# Mutating a helical minibinder against a Geodermatophilaceae polyketide cyclase

The starting design is a 74-residue minibinder that rests two helices and its C-terminal tail against the target, a Geodermatophilaceae protein of the polyketide cyclase / dehydrase and lipid transport family. All structures and binding effects here come from computation, not experiment.

Target sequence: MSSVTGTRELPERRDDVWRALAVLAPYCPVCDVSYVVTGSGRRTTFVAVPGRPEGEPPEGAPRGRIVEWVPGRVVVTSLELTPETWTTRIELADTPAGGTQVTLTITHETRAKGRLARLVHGRAARPMVAQTVESELDKVPAHVALVRGG

Starting design: SEQDDEEIAEYIRQLDEVLTTAYGKDYSASYDPEKKVVKLVLDGKPQEVPLTSDEAMLAFYYLMMEYLLKLLPH

Predicted complex (target, then binder):
Amino acid sequence: MSSVTGTRELPERRDDVWRALAVLAPYCPVCDVSYVVTGSGRRTTFVAVPGRPEGEPPEGAPRGRIVEWVPGRVVVTSLELTPETWTTRIELADTPAGGTQVTLTITHETRAKGRLARLVHGRAARPMVAQTVESELDKVPAHVALVRGG
Amino acid sequence: SEQDDEEIAEYIRQLDEVLTTAYGKDYSASYDPEKKVVKLVLDGKPQEVPLTSDEAMLAFYYLMMEYLLKLLPH
Repeated sequence: MSSVTGTRELPERRDDVWRALAVLAPYCPVCDVSYVVTGSGRRTTFVAVPGRPEGEPPEGAPRGRIVEWVPGRVVVTSLELTPETWTTRIELADTPAGGTQVTLTITHETRAKGRLARLVHGRAARPMVAQTVESELDKVPAHVALVRGG
Repeated sequence: SEQDDEEIAEYIRQLDEVLTTAYGKDYSASYDPEKKVVKLVLDGKPQEVPLTSDEAMLAFYYLMMEYLLKLLPH
């Protein structure tokens, strides 16, 4: 298990950033991924597929769920990409200037065993998770622009 | 070893299922334990990726994570 935290400050209000980051859209053009969502809040489950497919997602398509939900403040999402599991925690706070501080924590686990597991845990996991945190935070302004523009 | 091959084969089998169910029939992975290679199909384009060194295994792992991590929600 590897867990890395990063942070960014944005000029936009917390409610705008929350709408951009916590809502699983049927299609996200920033990521080019579609989500098929069931339930709401901490009872949310979803399926994630790349692009904008027609029809229903395939049987066994990647599944996730929201495991923590504090409106406007915290969302924790678990995505099962067996043999890998990825957990994303987003926390929002107000800044003194009226903007938003975004804190992102990504946690990774692998079901790999033996030699591959030793290489992943010893060499790959922490740098990969750290790079993923930075790249996801780099996309936040685009997500916010999308909800404000639309 | 035979145990290493079984563990790698199981990992690749699970990876194949995720690739195919998320990305569709133009994506797949299978392991050849005699050659120690992964037979990958990405966007319909076949390639063989050797798993004969630590560096090769890490490169394969990073390539696969590149596809899986696109699905992370924000």

Binder helix 1 runs along the target loops around Gly60, Pro83 and Lys113. Helix 2 begins against the target helix bearing Arg115, Leu119 and Arg123, then passes target Glu84, Trp86 and Met128. The tail reaches target Tyr35 and His143. Each step mutates the working design, the best binder so far, and is compared with it.

## 1. Glu7His/Asp54Ile/Met57Trp

Glu7, in helix 1, touches target Lys113. In helix 2, Asp54 forms a salt bridge with target Arg115, and Met57 lies against target Arg115, Leu116 and Leu119. Predicted binding is far weaker, and the mutations are dropped. The variant cannot be placed reliably on the target. Losing the salt bridge while adding bulk nearby is a plausible cause.

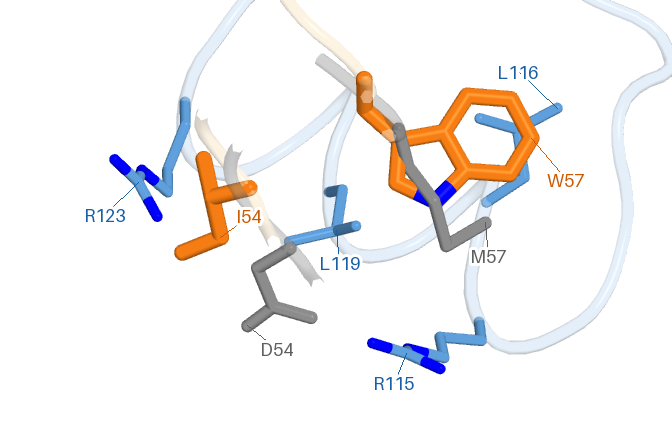
Asp54Ile/Met57Trp overlaid on the earlier pose, with old side chains gray, new ones orange, and target Arg115, Leu116, Leu119 and Arg123 blue. In every panel, a dashed line is a polar contact in that particular model; a bond that most other predictions lack is treated as absent in the text.

## 2. Pro33Lys

Pro33 sits in a binder loop with no lasting target contact. Predicted binding is essentially unchanged, and proline stays. Lysine does not engage the target either, which probably explains the indifference.

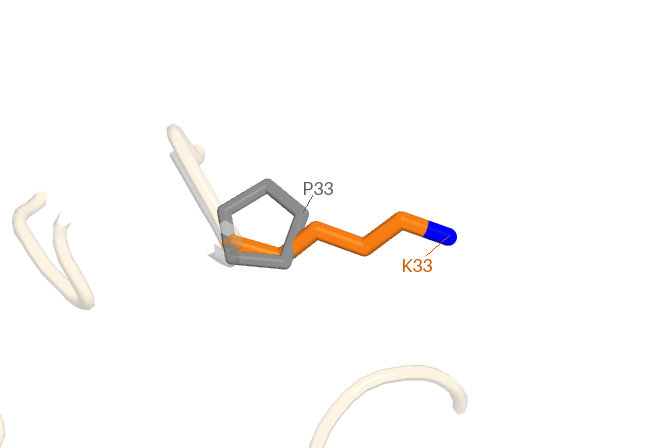
Pro33Lys, with no target residue near enough to show.

## 3. Tyr11Trp/Tyr62Trp/His74Lys

Tyr11, in helix 1, hydrogen-bonds to target Glu84 and touches Pro83, Ala112 and Leu116. Tyr62, in helix 2, meets target Ala124, and the terminal His74 hydrogen-bonds to target His143. The variant is a poorer predicted binder and is set aside.

Trp11 retains target Pro83 and Leu116, Trp62 reaches target Pro127, Met128 and Gln131, and Lys74 touches target Ile90. The lost hydrogen bonds may contribute, but no mutation can be singled out.

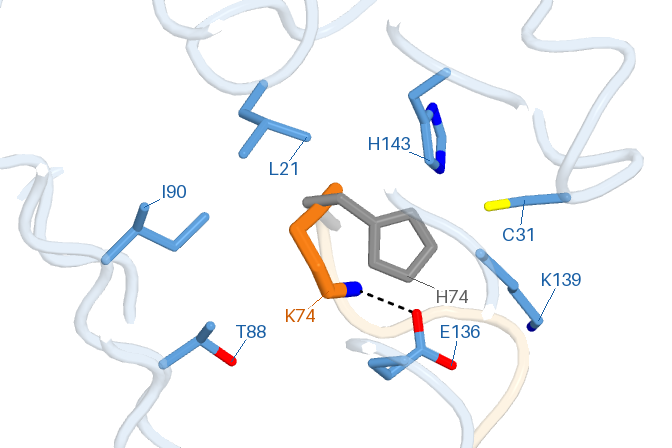
His74Lys among target Leu21, Ile90, Glu136 and His143.

## 4. Leu15Val

Leu15, in helix 1, has no consistent target contact. The modelled interface holds about level, and leucine stays. Valine only grazes target Thr82, so a smaller hydrophobic side chain seems acceptable without adding anything.

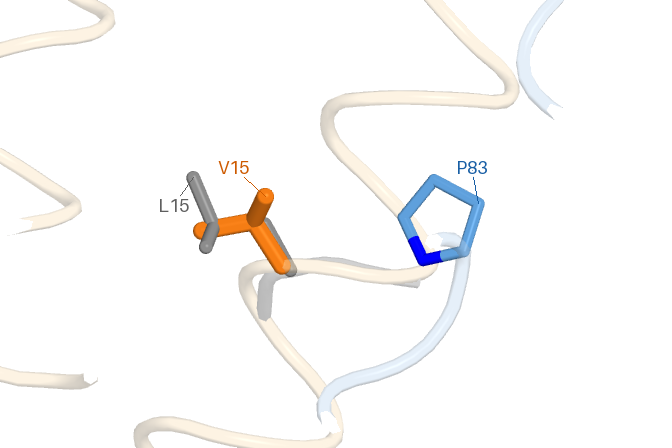
Leu15Val beside target Pro83.

## 5. Tyr11Phe/Val18Thr/His74Ile

Tyr11 hydrogen-bonds to target Glu84, Val18 in the same helix rests on target Leu81 and Thr82, and His74 meets target Leu21 and His143. The modelled interface improves, and this becomes the working design.

Phe11 gives up the hydrogen bond but keeps its packing and adds target Ala117. Thr18 still touches target Leu81 and now hydrogen-bonds to the Thr82 backbone. Ile74 contacts target Thr88, Leu104 and Glu136, with its backbone bonded to target His143. Phenylalanine plausibly suits its nonpolar surroundings, and threonine adds a hydroxyl within valine's shape, but the gain belongs to the set.

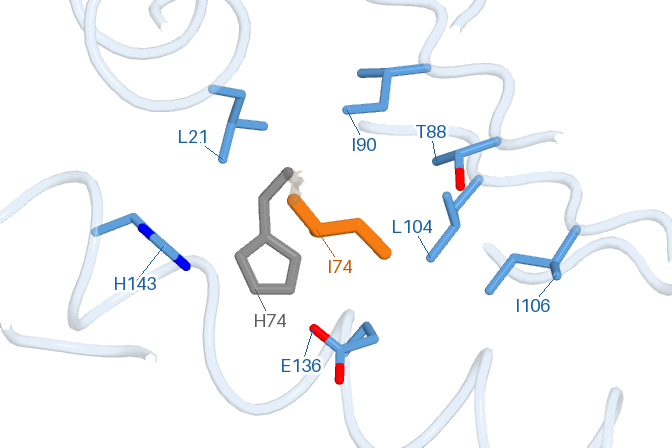
His74Ile among target Thr88, Leu104, Glu136 and His143.

## 6. Leu71Ala

Leu71, at the end of helix 2, nestles among target Val33, Ala48, Val49, Pro50 and Pro62. The modelled interface deteriorates sharply, so leucine is retained. Alanine makes only glancing contacts, and its methyl group is probably too small to fill this hydrophobic hollow.

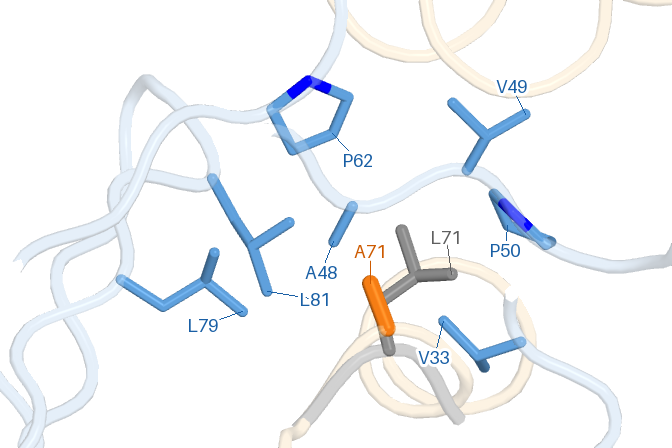
Leu71Ala with target Val33, Ala48, Val49, Pro50 and Pro62.

## 7. Gln14Glu

Gln14, in helix 1, lies against target Thr82 and Pro83. Predicted binding is about the same, and glutamine stays. Glutamate keeps that packing and forms a salt bridge with target Arg111, a gain perhaps offset by contacts lost at binder Glu7, Phe11 and Leu15.

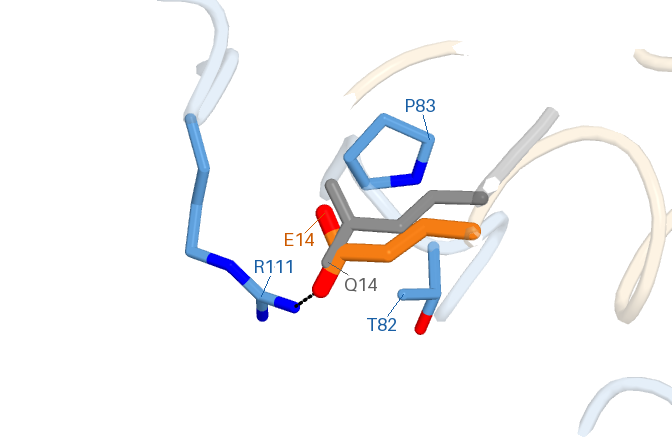
Gln14Glu near target Thr82, Pro83 and Arg111.

## 8. Ile74Gln

The terminal Ile74 touches target Thr88, Leu104 and Glu136. The variant is a comparable predicted binder and is not adopted. Glutamine settles against target Leu21, Ile90 and His143 instead, suggesting that the last residue has alternative resting places and need not be hydrophobic.

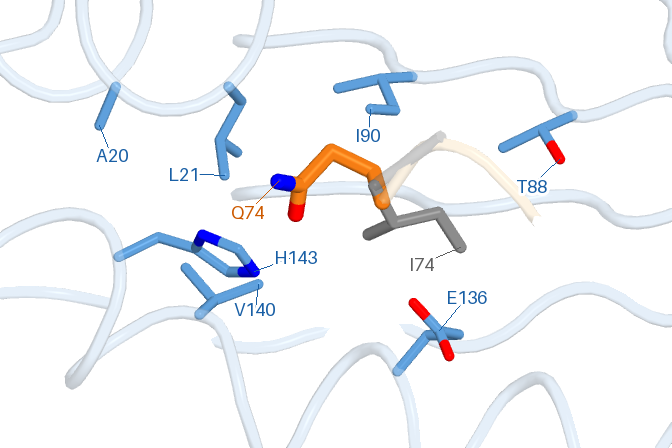
Ile74Gln among target Leu21, Thr88, Ile90 and His143.

## 9. Ala9Val/Pro73Arg/Ile74Arg

Ala9, in helix 1, has no regular target partner. Pro73 sits against target Tyr35, Phe46 and Thr77, and Ile74 against target Thr88, Leu104 and Glu136. Predicted binding is much weaker, and the set is discarded.

Val9 stays out of contact. Arg73 keeps target Tyr35 and bonds to the Ala20 backbone, while Arg74 touches target Leu21 and bonds through its backbone to target Glu136. Adjacent long, charged side chains may fit poorly where compact proline meets aromatic rings.

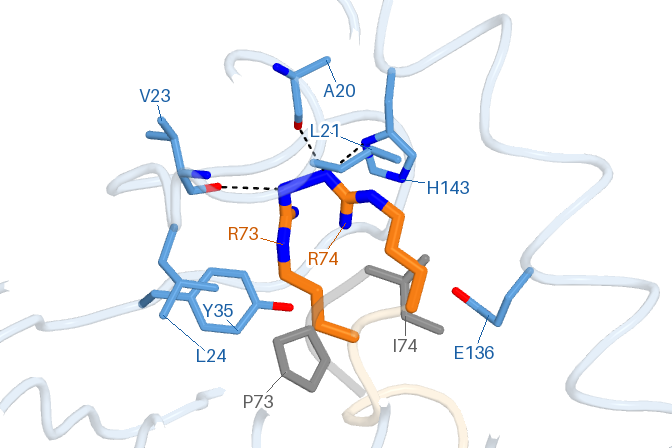
Pro73Arg/Ile74Arg with target Ala20, Leu21, Tyr35 and Glu136.

## 10. Asp54Glu/Glu55Leu/Lys70Leu

In helix 2, Asp54 and Glu55 form salt bridges with target Arg115 and Arg123 respectively, while Lys70 brushes target Val33. This is a far poorer predicted binder, and it is not kept. No dependable bound arrangement emerges. Removing one acid and lengthening the other could upset the arginine pairing, though there are no contacts to confirm it.

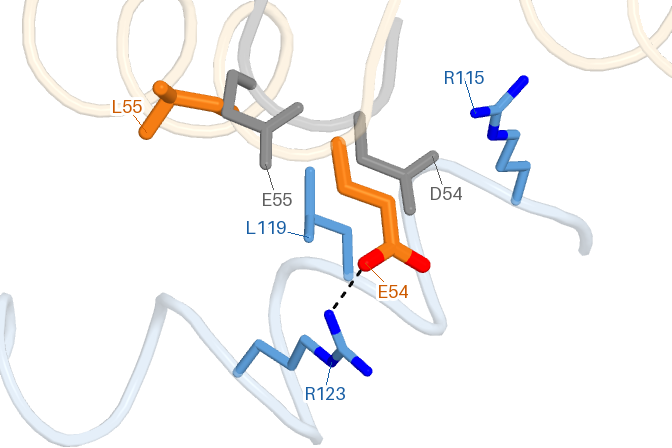
Asp54Glu/Glu55Leu with target Arg115, Leu119 and Arg123.

## 11. Leu72Arg

Leu72, in the tail, leans on target Trp86 and bonds through its backbone to target Tyr35. The modelled interface deteriorates, so leucine remains. Arginine touches target Leu79 and Trp86, hydrogen-bonds to Thr88 and pairs with Glu136, but the Tyr35 bond disappears. The new polar contacts may not repay that loss and the cost of partly burying a charge.

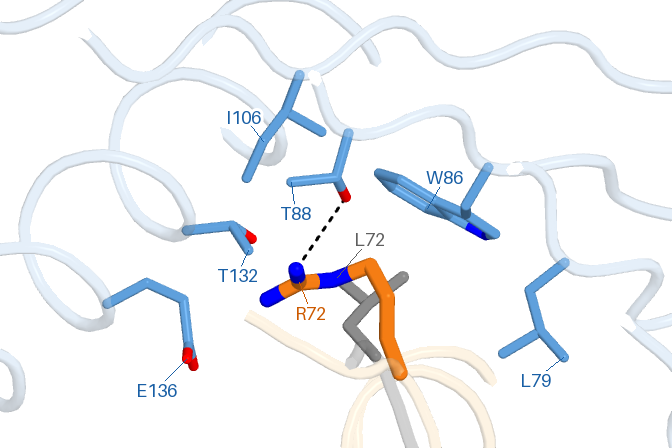
Leu72Arg among target Leu79, Trp86, Thr88 and Glu136.

## 12. Leu15Asn

In the working design, Leu15 contacts target Pro83. Predicted binding becomes far weaker, and the mutation is dropped. Asparagine merely skims target Thr82 and Pro83, and distant binder Leu71 loses target Ala48 and Val49. Since valine is tolerated in step 4, hydrophobic character here may help seat the binder's helices.

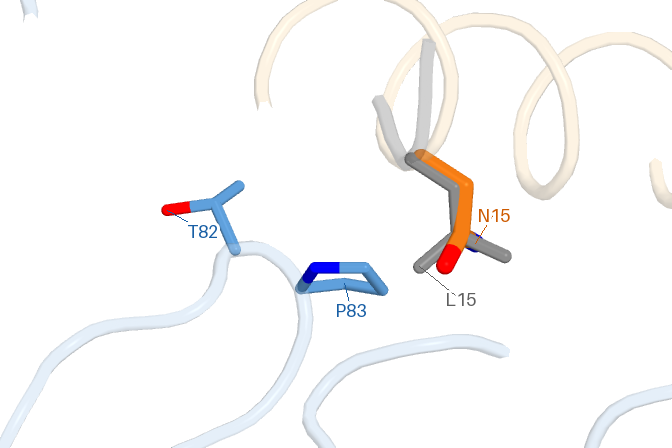
Leu15Asn beside target Thr82 and Pro83.

## 13. Thr18Ser/Asp54Tyr/Met65Asn

Thr18 engages target Leu81 and Thr82, Asp54 pairs with target Arg115, and Met65, in helix 2, lies on target Trp86 and Met128. The modelled interface deteriorates greatly, leaving the working design as it is.

Ser18 makes only faint contact, and Asn65 loses target Trp86. Tyr54 touches target Leu119, Val120 and Arg123 and bonds to the Leu119 backbone, but forms no salt bridge. Thinner packing and the missing charge could both matter.

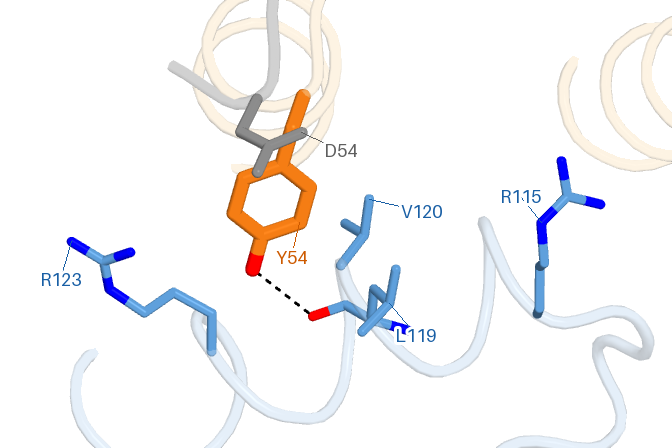
Asp54Tyr with target Arg115, Leu119, Val120 and Arg123.

## 14. Thr21Lys

Thr21, late in helix 1, hydrogen-bonds to the backbone of target Gly60. Predicted binding hardly moves, and threonine stays. Lysine still touches target Gly60 and bonds to the Glu59 backbone instead, apparently an even trade.

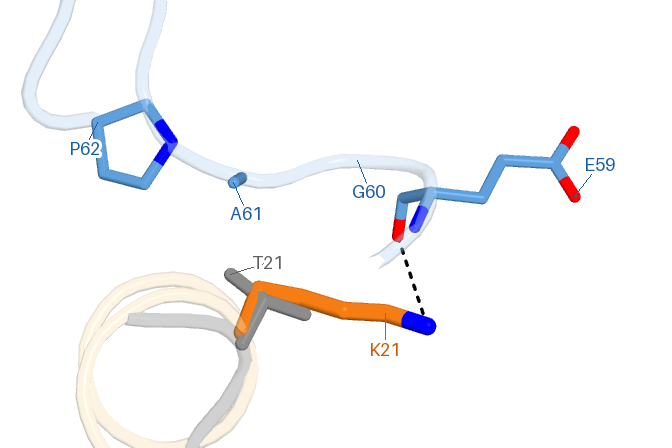
Thr21Lys along target Glu59, Gly60, Ala61 and Pro62.

## 15. Met57Glu

Met57 rests on target Arg115, Leu116 and Leu119. The modelled interface is about as good as before, and methionine is retained. Glutamate keeps contact with the leucines and forms a salt bridge with Arg115, which may compensate for its less hydrophobic side chain.

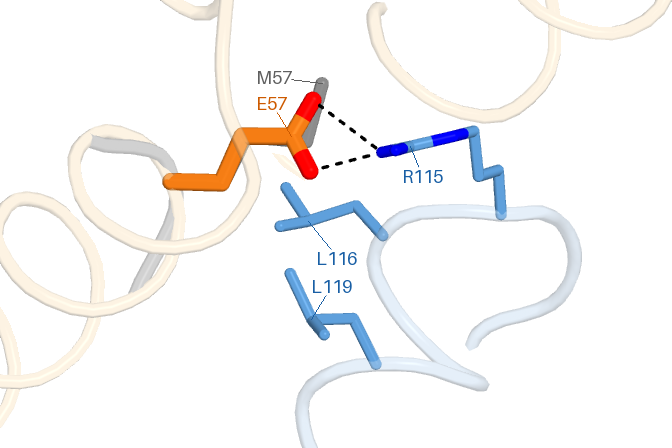
Met57Glu with target Arg115, Leu116 and Leu119.

## 16. Phe60Ala

Phe60, in helix 2, makes no persistent target contact. The result is a similar predicted binder, which is not carried forward. Alanine also stays clear of the target. Although contacts shift elsewhere, the ring appears dispensable to the modelled interface.

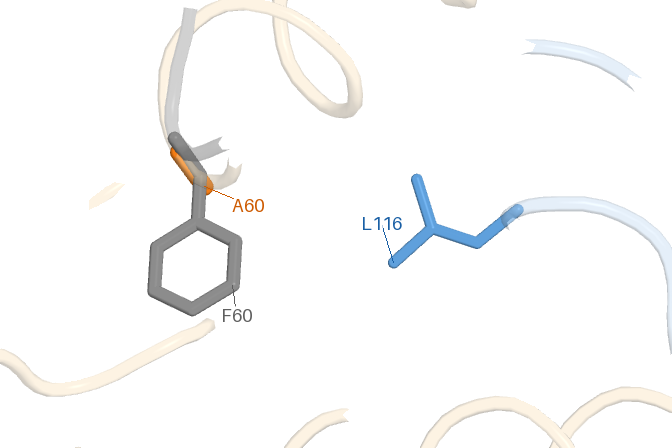
Phe60Ala near target Leu116.

## 17. Ile8Asp

Ile8, early in helix 1, only brushes target Leu116. Predicted binding is stronger, and Asp8 enters the working design.

Aspartate hydrogen-bonds to the backbone of target Arg115 and Leu116, at the start of a helix. A helix's first turn has unpaired NH groups and a partial positive charge, so the carboxylate probably caps it. Nearby, binder Asp4 gains a salt bridge with target Arg118, and binder Glu7 bonds to the backbone of target Gly114.

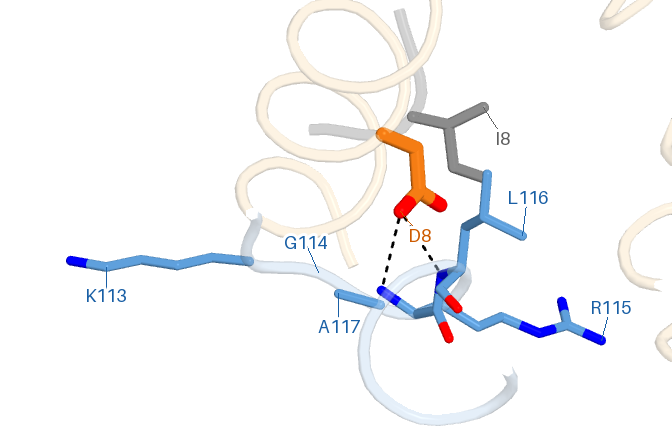
Ile8Asp beside target Gly114, Arg115, Leu116 and Ala117.

## 18. Thr21Ser

Thr21 now rests on target Gly60 and Ala61. There is no appreciable change in predicted binding, and threonine stays. Serine keeps only the Gly60 contact, suggesting that threonine's methyl group contributes little.

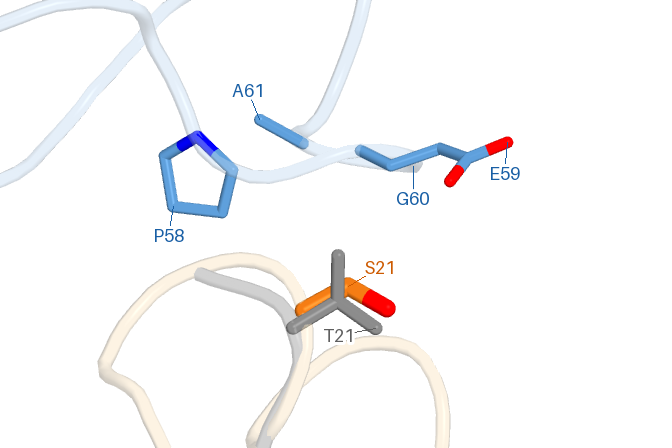
Thr21Ser along target Pro58, Glu59, Gly60 and Ala61.

## 19. Thr21Phe/Leu69Met/Pro73Asp

Thr21 touches target Gly60 and Ala61, Leu69 in helix 2 meets target Trp86 and Met128, and Pro73 sits among target Leu24, Tyr35, Phe46 and Thr77. The variant is a much poorer predicted binder and is discarded.

The binder shifts, and helix 1 loses contacts with target Thr82 and Pro83. Phe21 spreads over the target's Gly60 loop, and Met69 moves to target Thr132. Asp73 hydrogen-bonds to target His143 but lies close to target Glu136. Charge repulsion and lost hydrophobic packing are both likely contributors.

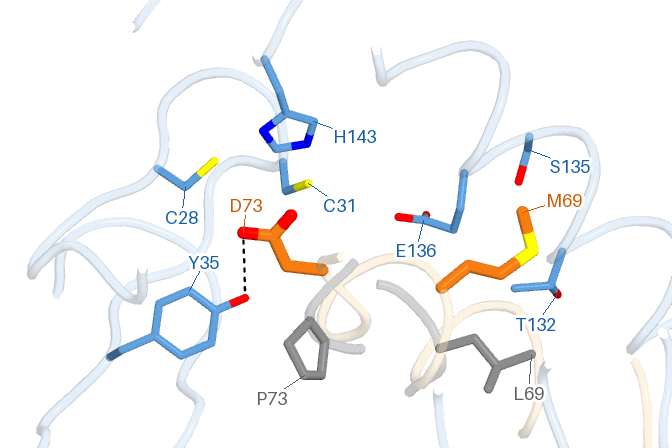
Leu69Met/Pro73Asp with target Cys31, Thr132, Glu136 and His143.

## The final design

The best design comes from step 17 and carries Ile8Asp/Tyr11Phe/Val18Thr/His74Ile. Its predicted binding is far stronger than the starting design's, and its interface is modelled with confidence.

Final sequence: SEQDDEEDAEFIRQLDETLTTAYGKDYSASYDPEKKVVKLVLDGKPQEVPLTSDEAMLAFYYLMMEYLLKLLPI

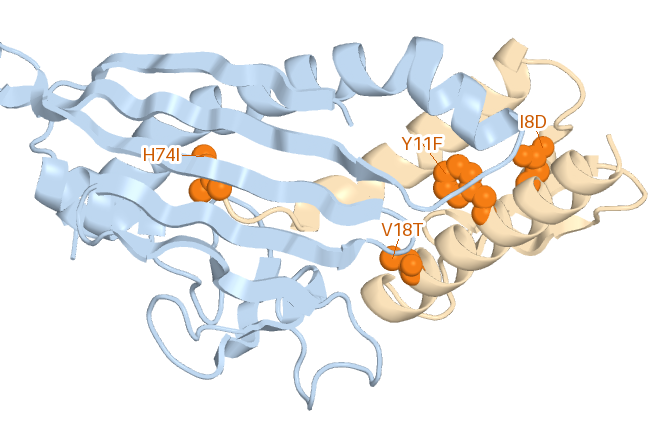
The final complex, with the target pale blue, the binder pale orange and side chains that differ from the start as orange spheres.

## What this target wants from a binder

The predictions favor hydrophobic packing flanked by well-placed acids. Binder position 71 needs more bulk than alanine for the hollow by target Val33 and Pro50, position 15 prefers a hydrophobic side chain, and position 72 prefers leucine to arginine. Binder Met65 and Leu69 cover target Trp86 and Met128, while binder Pro73 meets target Tyr35 and Phe46. Binder Tyr61, never mutated, hydrogen-bonds to target Glu84 and His108.

At the target's arginine-rich helix, aspartate at binder position 8 gives the only gain traced to a single mutation, and binder Asp4, Asp54 and Glu55 supply salt bridges. Binder Phe11, Thr18 and Ile74 are favored as a group. Positions 14, 21, 33, 57, 60 and 74 tolerate the single mutations tried.

The predictions argue against shrinking Leu71, making Leu15 polar or putting arginine at 72. Less directly, since the evidence comes from combined mutations, they disfavor charges at 73 and 74 and the loss of acids at 54 and 55. A new salt bridge alone is no assurance of stronger predicted binding.